The surface this nanobody covers on its target, a retroviral aspartyl protease from Chloroflexota, combines strand, helix and loop, with nonpolar side chains lying among charged ones. All structures and binding outcomes described here come from computational prediction rather than measurement.

Target sequence: MGTVYQTIEVGSLQGGAMIELETIVDTGAADSVMPSGVLAELGILPVEEISCTLADGSTVDWGYGSAMIRIDGRQWPCPVIFGPDDLESYLLGATTLEIFKLTVDPVNNQLRPVTTSRLGWGGSV

Starting nanobody sequence: QVQLQESGGGLVQAGGSLRLSCAASGSTDIFDGMGWYRQAPGKQREFVAISIAGKTFYAGSVKGRFTISRDNAKNTVYLQMNSLEPEDTAVYYCNVRQGDDDYWGQGTQVTVSA

Predicted complex (target, then binder):
């Protein structure tokens, strides 16, 4: 399975301009991660801090807040972690996928609606 | 079709409390997300609180004072508003989501006097 990319739009829950970001879908991450500076330019500010466990097992406290995320013409408030400004990849996390009811299609390396992954076979089993 | 009925708004003095309710009818399914937005006169509608994907979160201006909860058996979402301030004065709108559908209530007025 290759890397799954998803272009999203991000903006303040209070309205205003949105920007496009290319994200990497990461179902192993609970929440989306975006650079603090990008979020601050949109007027998106943290409302609390959250403890994050890094790949090396260490923990850091990063900002946590909410953004309006738009995917394919639909938009929804979603949680976001305020990552460092030198973040190499912007992450689209599992909570946002659940809010939009999207899942990974590993054959086509893209997101698709969860309803196509429901078992559609009746109660005959 | 889904219909939303908000209630619980009114006039309250600063420091007081109100509990908003929003009952959804016209669907037998449990909604994916249920939340609250508000709009003060001359301002854009702003996010207040949401219950979605088994999680809750709040706007910074209300965190610690407001509590969202839901009763899935009644398809109802609640907003407990404590320690109310005059800047909380607004029309509060219920928002629910079912699949690709997004529904809004008509709003309930909350007025907090000094």
């Amino acid at each position: 399975m290759g890397t799954v990319y998803q272009t999203i739009e991000v903006g303040s829950l209070q309205g205003g301009a949105m920007i496009e970001l290319e994200t990497i879908v990461d179902t192993g991450a609970a929440d989306s991660v975006m650079p603090s500076g990008v979020l601050a330019e949109l007027g998106i500010l943290p409302v609390e801090e959250i403890s994050c466990t890094l790949a090396d097992g260490s923990t850091v406290d990063w900002g946590y807040g909410s953004a309006m995320i738009r995917i394919d013409g639909r938009q929804w408030p979603c949680p976001v972690i305020f990552g460092p400004d030198d973040l190499e990849s912007y992450l689209l996390g599992a909570t946002t996928l659940e809010i939009f009811k999207l899942t990974v299609d590993p054959v086509n390396n893209q997101l698709r609606p969860v309803t196509t992954s429901r078992l559609g076979w009746g109660g005959s089993v | 079709q889904v219909q939303l009925q908000e209630s619980g708004g009114g006039l309250v003095q600063a420091g007081g409390s109100l509990r908003l309710s929003c009952a959804a009818s016209g669907s037998t399914d449990i909604f994916d997300g249920m939340g609250w937005y508000r709009q003060a006169p001359g301002k854009q509608r702003e996010f207040v609180a949401i219950s979605i994907a088994g999680k809750t979160f709040y706007a910074g201006s209300v965190k610690g004072r407001f509590t969202i909860s839901r009763d899935n058996a009644k398809n109802t979402v609640y907003l407990q508003m404590n320690s109310l301030e005059p800047e909380d004065t607004a029309v509060y709108y219920c928002n629910v989501r079912q699949g690709d559908d997004d529904y809004w209530g008509q709003g309930t007025q909350v007025t907090v006097s000094a």

Numbering runs sequentially along each chain, not by an antibody scheme. At the start, the binder's framework residues Y37 and F47 rest on target P77. In CDR2, I52 meets target W76 and I99, and F57 meets P79. Binder D32, K63 and D100 form salt bridges with target K101, E48 and R74, respectively. Substitutions always refer to the binder, and each round is made on the running best and compared with it.

Round 1 pairs F57Y with G99R and is predicted to destabilize the complex greatly. No reliable pose emerges. Tyrosine adds a hydroxyl to the ring that lay on target P79, while arginine brings a positive charge to a CDR3 position that grazed target R74 and K101. Either could be responsible.

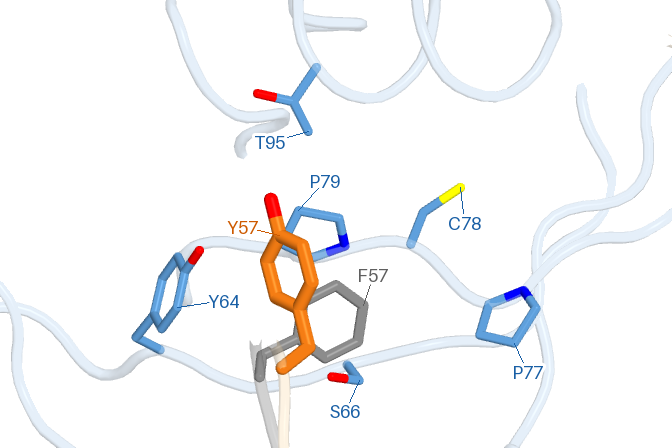
F57Y overlaid on the earlier pose near target P77, C78 and P79, with the old side chain gray, the new one orange and target residues blue. Only one of the repeated predictions is pictured each time, with dashes for its possible hydrogen bonds; the description keeps to bonds found in a majority of the models.

In round 2, D32N and F57W are predicted to be strongly destabilizing. The binder has no dependable placement. Asparagine removes the CDR1 charge that paired with target K101, and tryptophan needs more room beside target P79, but their effects cannot be separated.

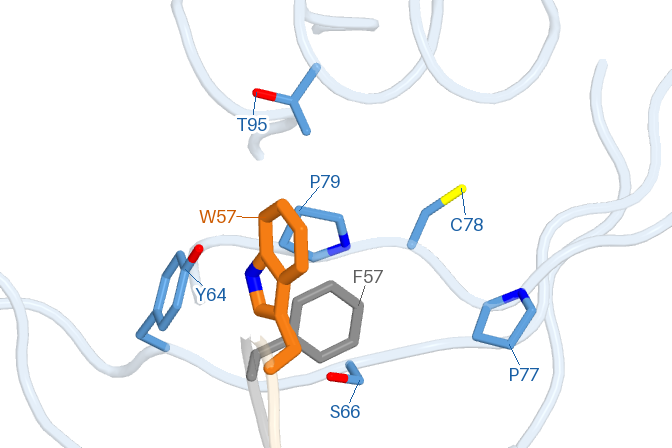
F57W overlaid on the earlier pose near target Y64, S66 and P79.

Round 3 combines I52L and F57Y, with a large predicted loss of stability. Leucine keeps the nonpolar character of position 52 but moves the branch point of a side chain that fitted against target W76 and I99. With the pose uncertain and tyrosine also present, its own effect is unknown.

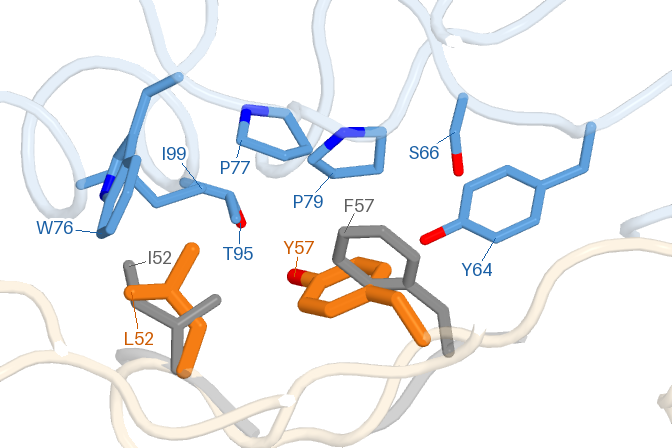
F57Y and I52L overlaid on the earlier pose near target W76, P79 and I99.

A53Y and F57Q, in round 4, are predicted to destabilize the complex. A bulky ring replaces the CDR2 methyl group that touched target E98, and a polar amide replaces the ring on target P79. Crowding or poorer nonpolar contact is plausible, though the pose is too uncertain to tell.

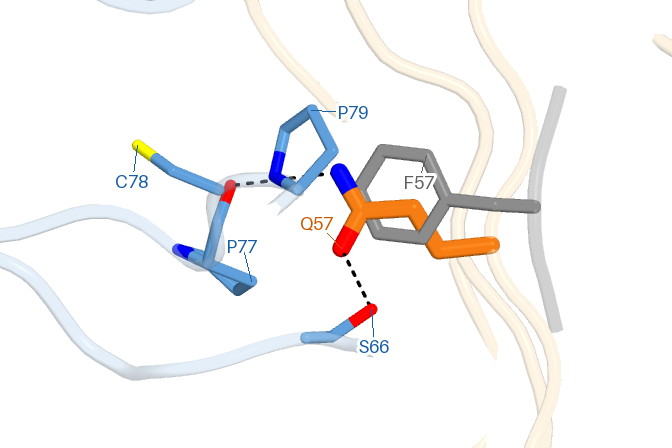
F57Q with target S66, P77, C78 and P79.

Round 5 tries F57L alone, which is predicted to stabilize the complex greatly. Where phenylalanine lay on target P79, leucine reaches P77, C78 and P79. Binder I50 joins in on P77, and backbone hydrogen bonds link binder F47 to target Q14 and binder R97 to target Q75. R97 also escapes the like charge of target R74, although binder D32 loses its packing against K101. A compact nonpolar side chain seems to let the nanobody settle more closely on this strand. L57 is carried forward.

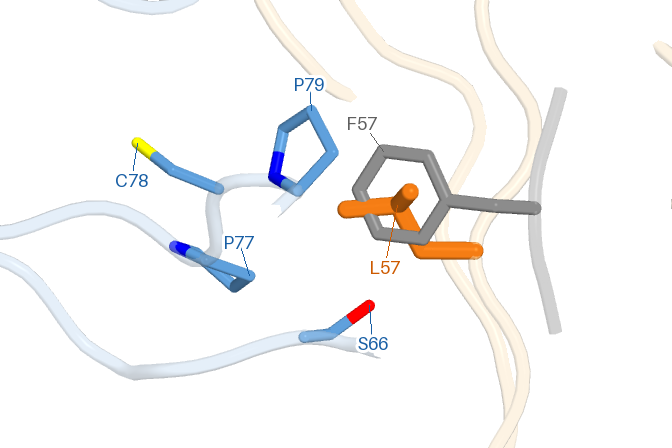
F57L with target S66, P77, C78 and P79.

For round 6, G33R and L57G bring a steep predicted drop in stability. No credible pose remains. Glycine removes the side chain covering target P77 through P79, and arginine puts a long charged group where CDR1 only brushed target W76.

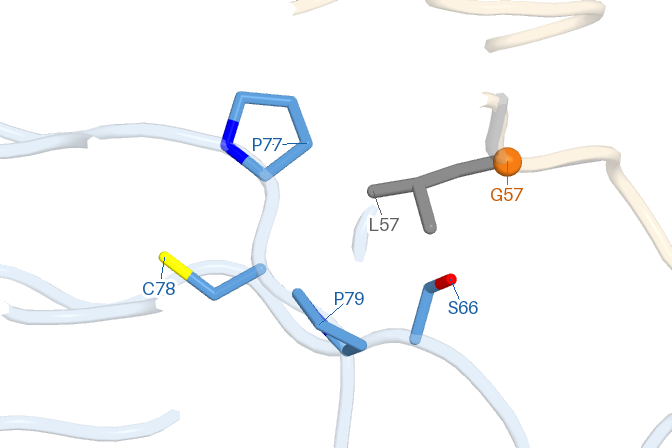
L57G overlaid on the earlier pose near target P77, C78 and P79.

L57R, alone in round 7, is predicted to destabilize the complex severely. The pose is again unresolved. The prolines and cysteine that leucine covered offer no countercharge, so burying arginine there is probably costly.

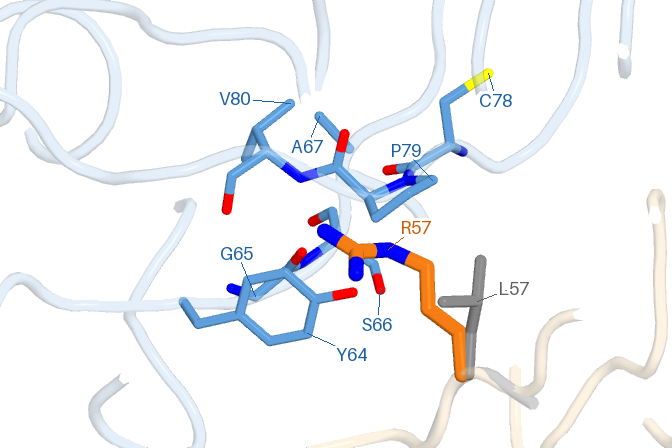
L57R overlaid on the earlier pose near target S66, C78 and P79.

Round 8 brings together L57F, D100L and D101E, and is predicted to stabilize the complex. The pose shifts, and the restored phenylalanine adds target S66 and I99 to the stretch leucine covered. In CDR3, D100 had only skimmed target R74, whereas L100 lies against target K101 and P113. E101, like the aspartate before it, makes no lasting contact.

Binder F47 gains target M68, and binder R97 hydrogen-bonds to the I99 backbone but nears the positive K101. The F47 bond to Q14, the I52 contact with I99 and the K63 salt bridge with E48 are lost. Broader nonpolar contact may outweigh these losses, though no single substitution can take the credit. All three enter the running best.

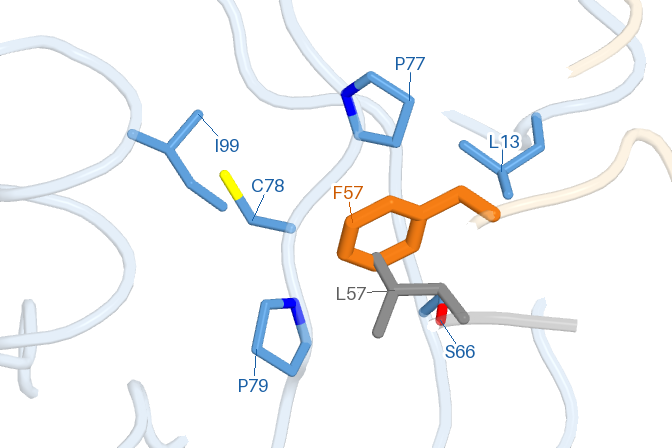
L57F with target S66, P77, C78, P79 and I99.

In round 9, F57Y, R97G and L100F are predicted to be highly destabilizing. The binder cannot be placed with confidence. Besides the added hydroxyl at 57, the variant loses the arginine that lay on target W76 and bonded to the I99 backbone, and puts a larger side chain beside target P113.

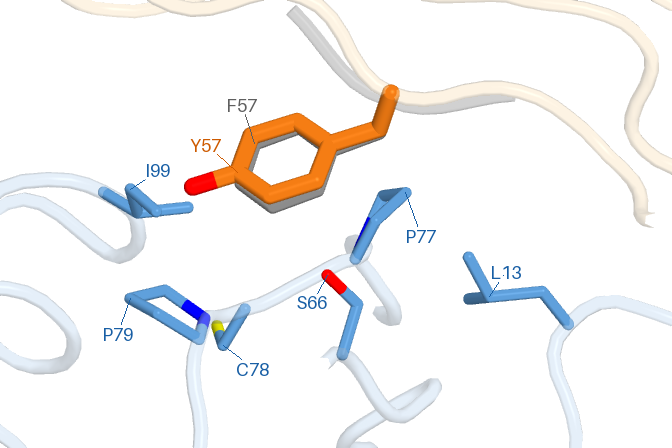
F57Y overlaid on the earlier pose near target P77, P79 and I99.

Round 10 isolates F57Y, and the prediction is a large destabilization. A single hydroxyl is enough to lose the well-defined pose. Phenylalanine sits among target S66, P77, C78, P79 and I99, which probably leave neither room nor a suitable partner for a polar ring tip. Substitutions that accompany Y57 are therefore hard to judge.

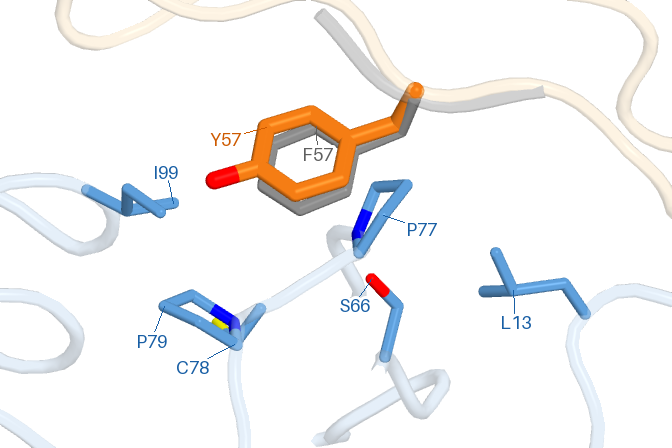
F57Y overlaid on the earlier pose near target S66, C78 and I99.

With F57I, round 11 is predicted to destabilize the complex. Isoleucine holds target P77 and C78 but gives up S66, P79 and I99. Binder I52 regains I99, while binder F47 loses M68 and R97 approaches target R74 again. Nonpolar character apparently preserves a pose, but a side chain branched near the backbone covers less of the patch.

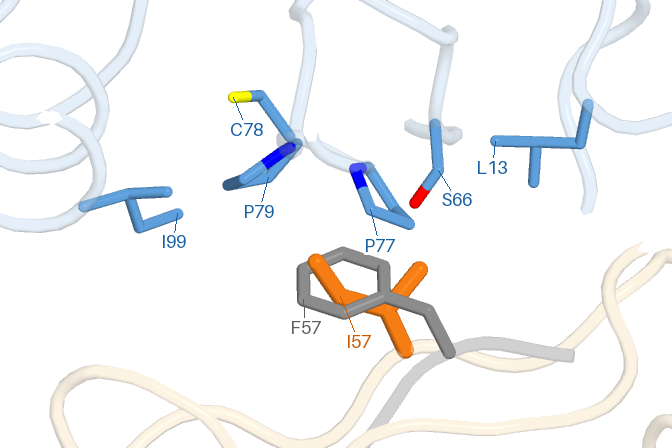
F57I with target P77, C78, P79 and I99.

Round 12, F57Y with N95S, is predicted to reduce stability sharply. No trustworthy pose results. Binder N95 in CDR3 had no persistent target contact, and tyrosine alone could account for the outcome.

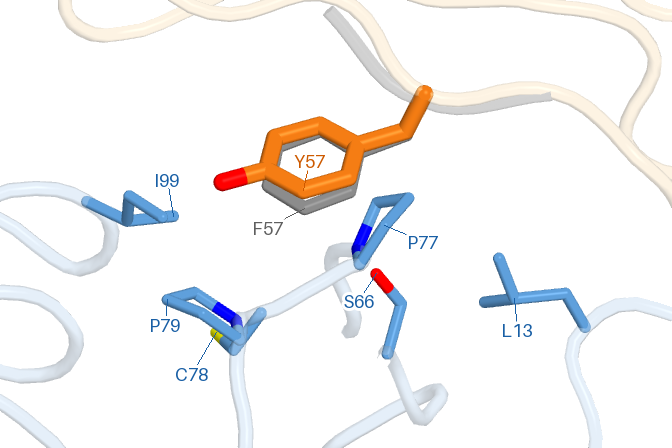
F57Y overlaid on the earlier pose near target L13, P77 and P79.

D102E, in round 13, is predicted to stabilize the complex. The CDR3 aspartate made no regular contact, whereas glutamate lies against target W76. The charge is unchanged, so the likely benefit is the reach that an extra methylene gives toward the indole ring. E102 is kept.

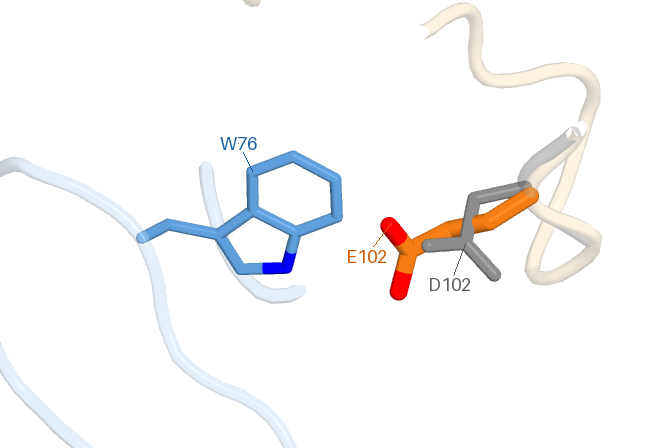
D102E with target W76.

Round 14 joins S27Y to F57Y and is predicted to destabilize the complex markedly. Binder S27 in CDR1 had no stable hold on the target. The loss of a clear pose matches Y57 alone and says little about position 27.

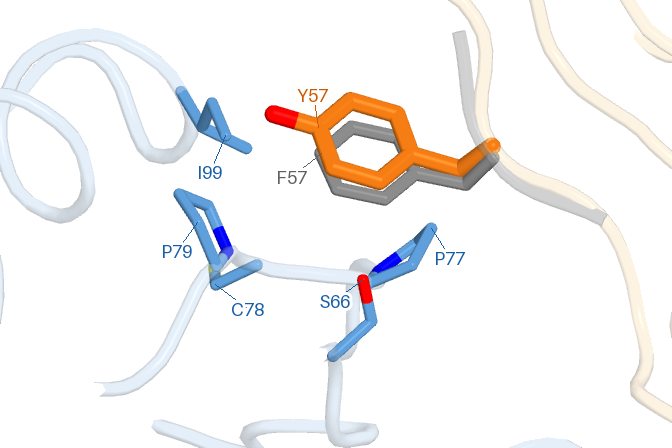
F57Y overlaid on the earlier pose near target S66, P79 and I99.

In round 15, R97Y, Q98E and E102K produce a large predicted destabilization. The pose becomes unreliable. A rigid ring replaces the arginine that bonded to the target I99 backbone, and the charge beside target W76 turns positive on a surface already bearing R74 and K101. Binder Q98 had no consistent contact. The individual effects remain unresolved.

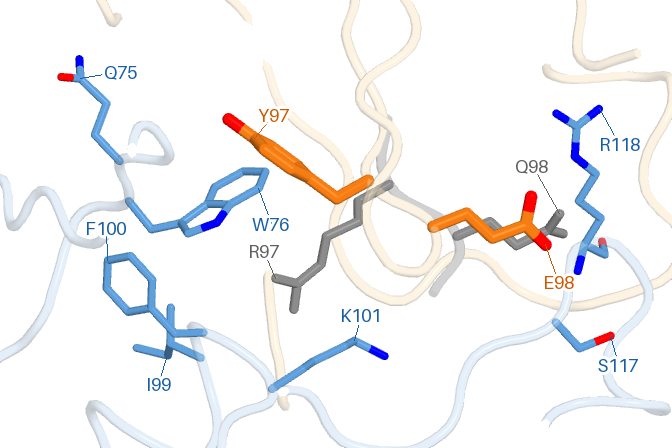
R97Y and Q98E overlaid on the earlier pose near target W76, I99, F100 and K101.

S27A, F57Y and N95T make up round 16, which is predicted to be strongly destabilizing. Binder S27 was not engaged and N95 only grazed target W76, so the hydroxyl at 57 is again the simplest explanation for the uncertain pose.

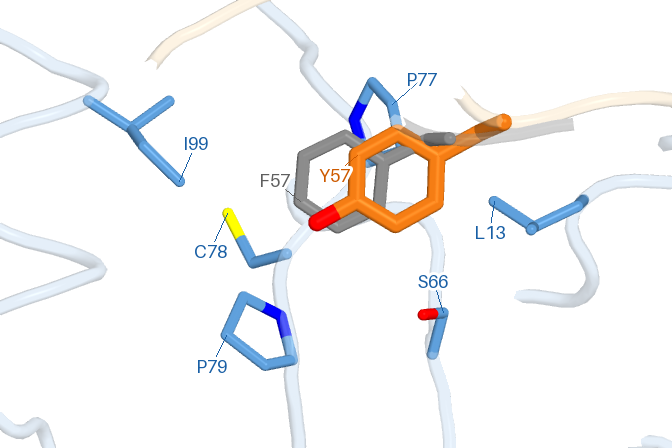
F57Y overlaid on the earlier pose near target P77, C78 and I99.

Round 17 combines K55L and R97Q and is predicted to stabilize the complex. In CDR2, lysine leaned on target T95, whereas leucine rests on P79. Glutamine keeps arginine's contact with target W76 and its hydrogen bond to the I99 backbone, without a positive charge near R74 and K101. It no longer touches K101, but binder D32 packs there again, and binder I52 returns to I99. Better nonpolar cover and less repulsion may both contribute. Both substitutions are kept.

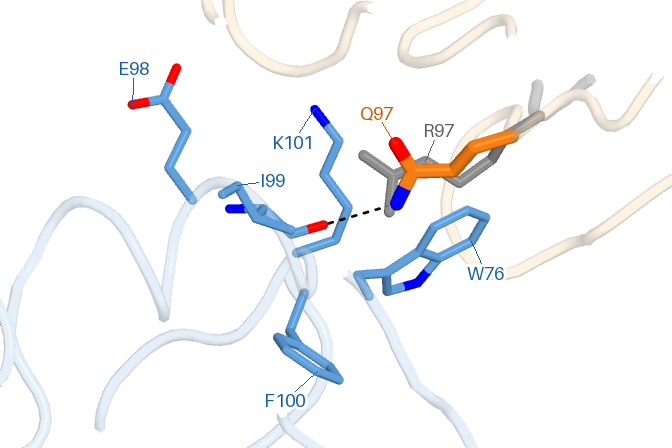
R97Q with target W76, I99, F100 and K101.

This design is the overall best, with a confidently modelled interface and a complex predicted to be far more stable than the starting one. It carries K55L, R97Q, D100L, D101E and D102E, with position 57 back at phenylalanine.

Final nanobody sequence: QVQLQESGGGLVQAGGSLRLSCAASGSTDIFDGMGWYRQAPGKQREFVAISIAGLTFYAGSVKGRFTISRDNAKNTVYLQMNSLEPEDTAVYYCNVQQGLEEYWGQGTQVTVSA

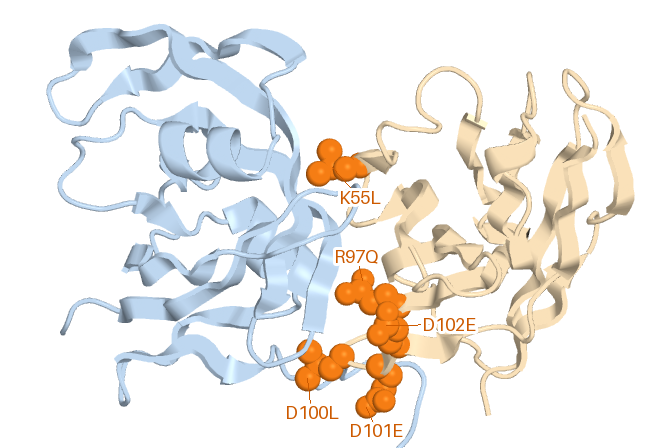
The whole final complex, with the target pale blue, the binder pale orange and side chains that differ from the start as orange spheres.

Against this target, the predictions favor nonpolar cover of the strand from W76 to P79 and the neighboring helix residue I99, supplied by binder F47, I50, I52, L55 and F57. Position 57 is the most clearly demanding: leucine is preferred in the starting background, and phenylalanine serves in the shifted pose. Tyrosine and arginine are strongly disfavored there, isoleucine less so, and tryptophan, glutamine and glycine appear only in combinations that fare worse.

Around that core, the favored design has a neutral hydrogen-bond donor at binder 97 for the target I99 backbone, leucine at 100 against target P113, glutamate at 102 reaching target W76, and aspartate at 32 paired with target K101. The predictions argue against polar groups in the proline patch and, more tentatively, against positive charge near target R74 and K101.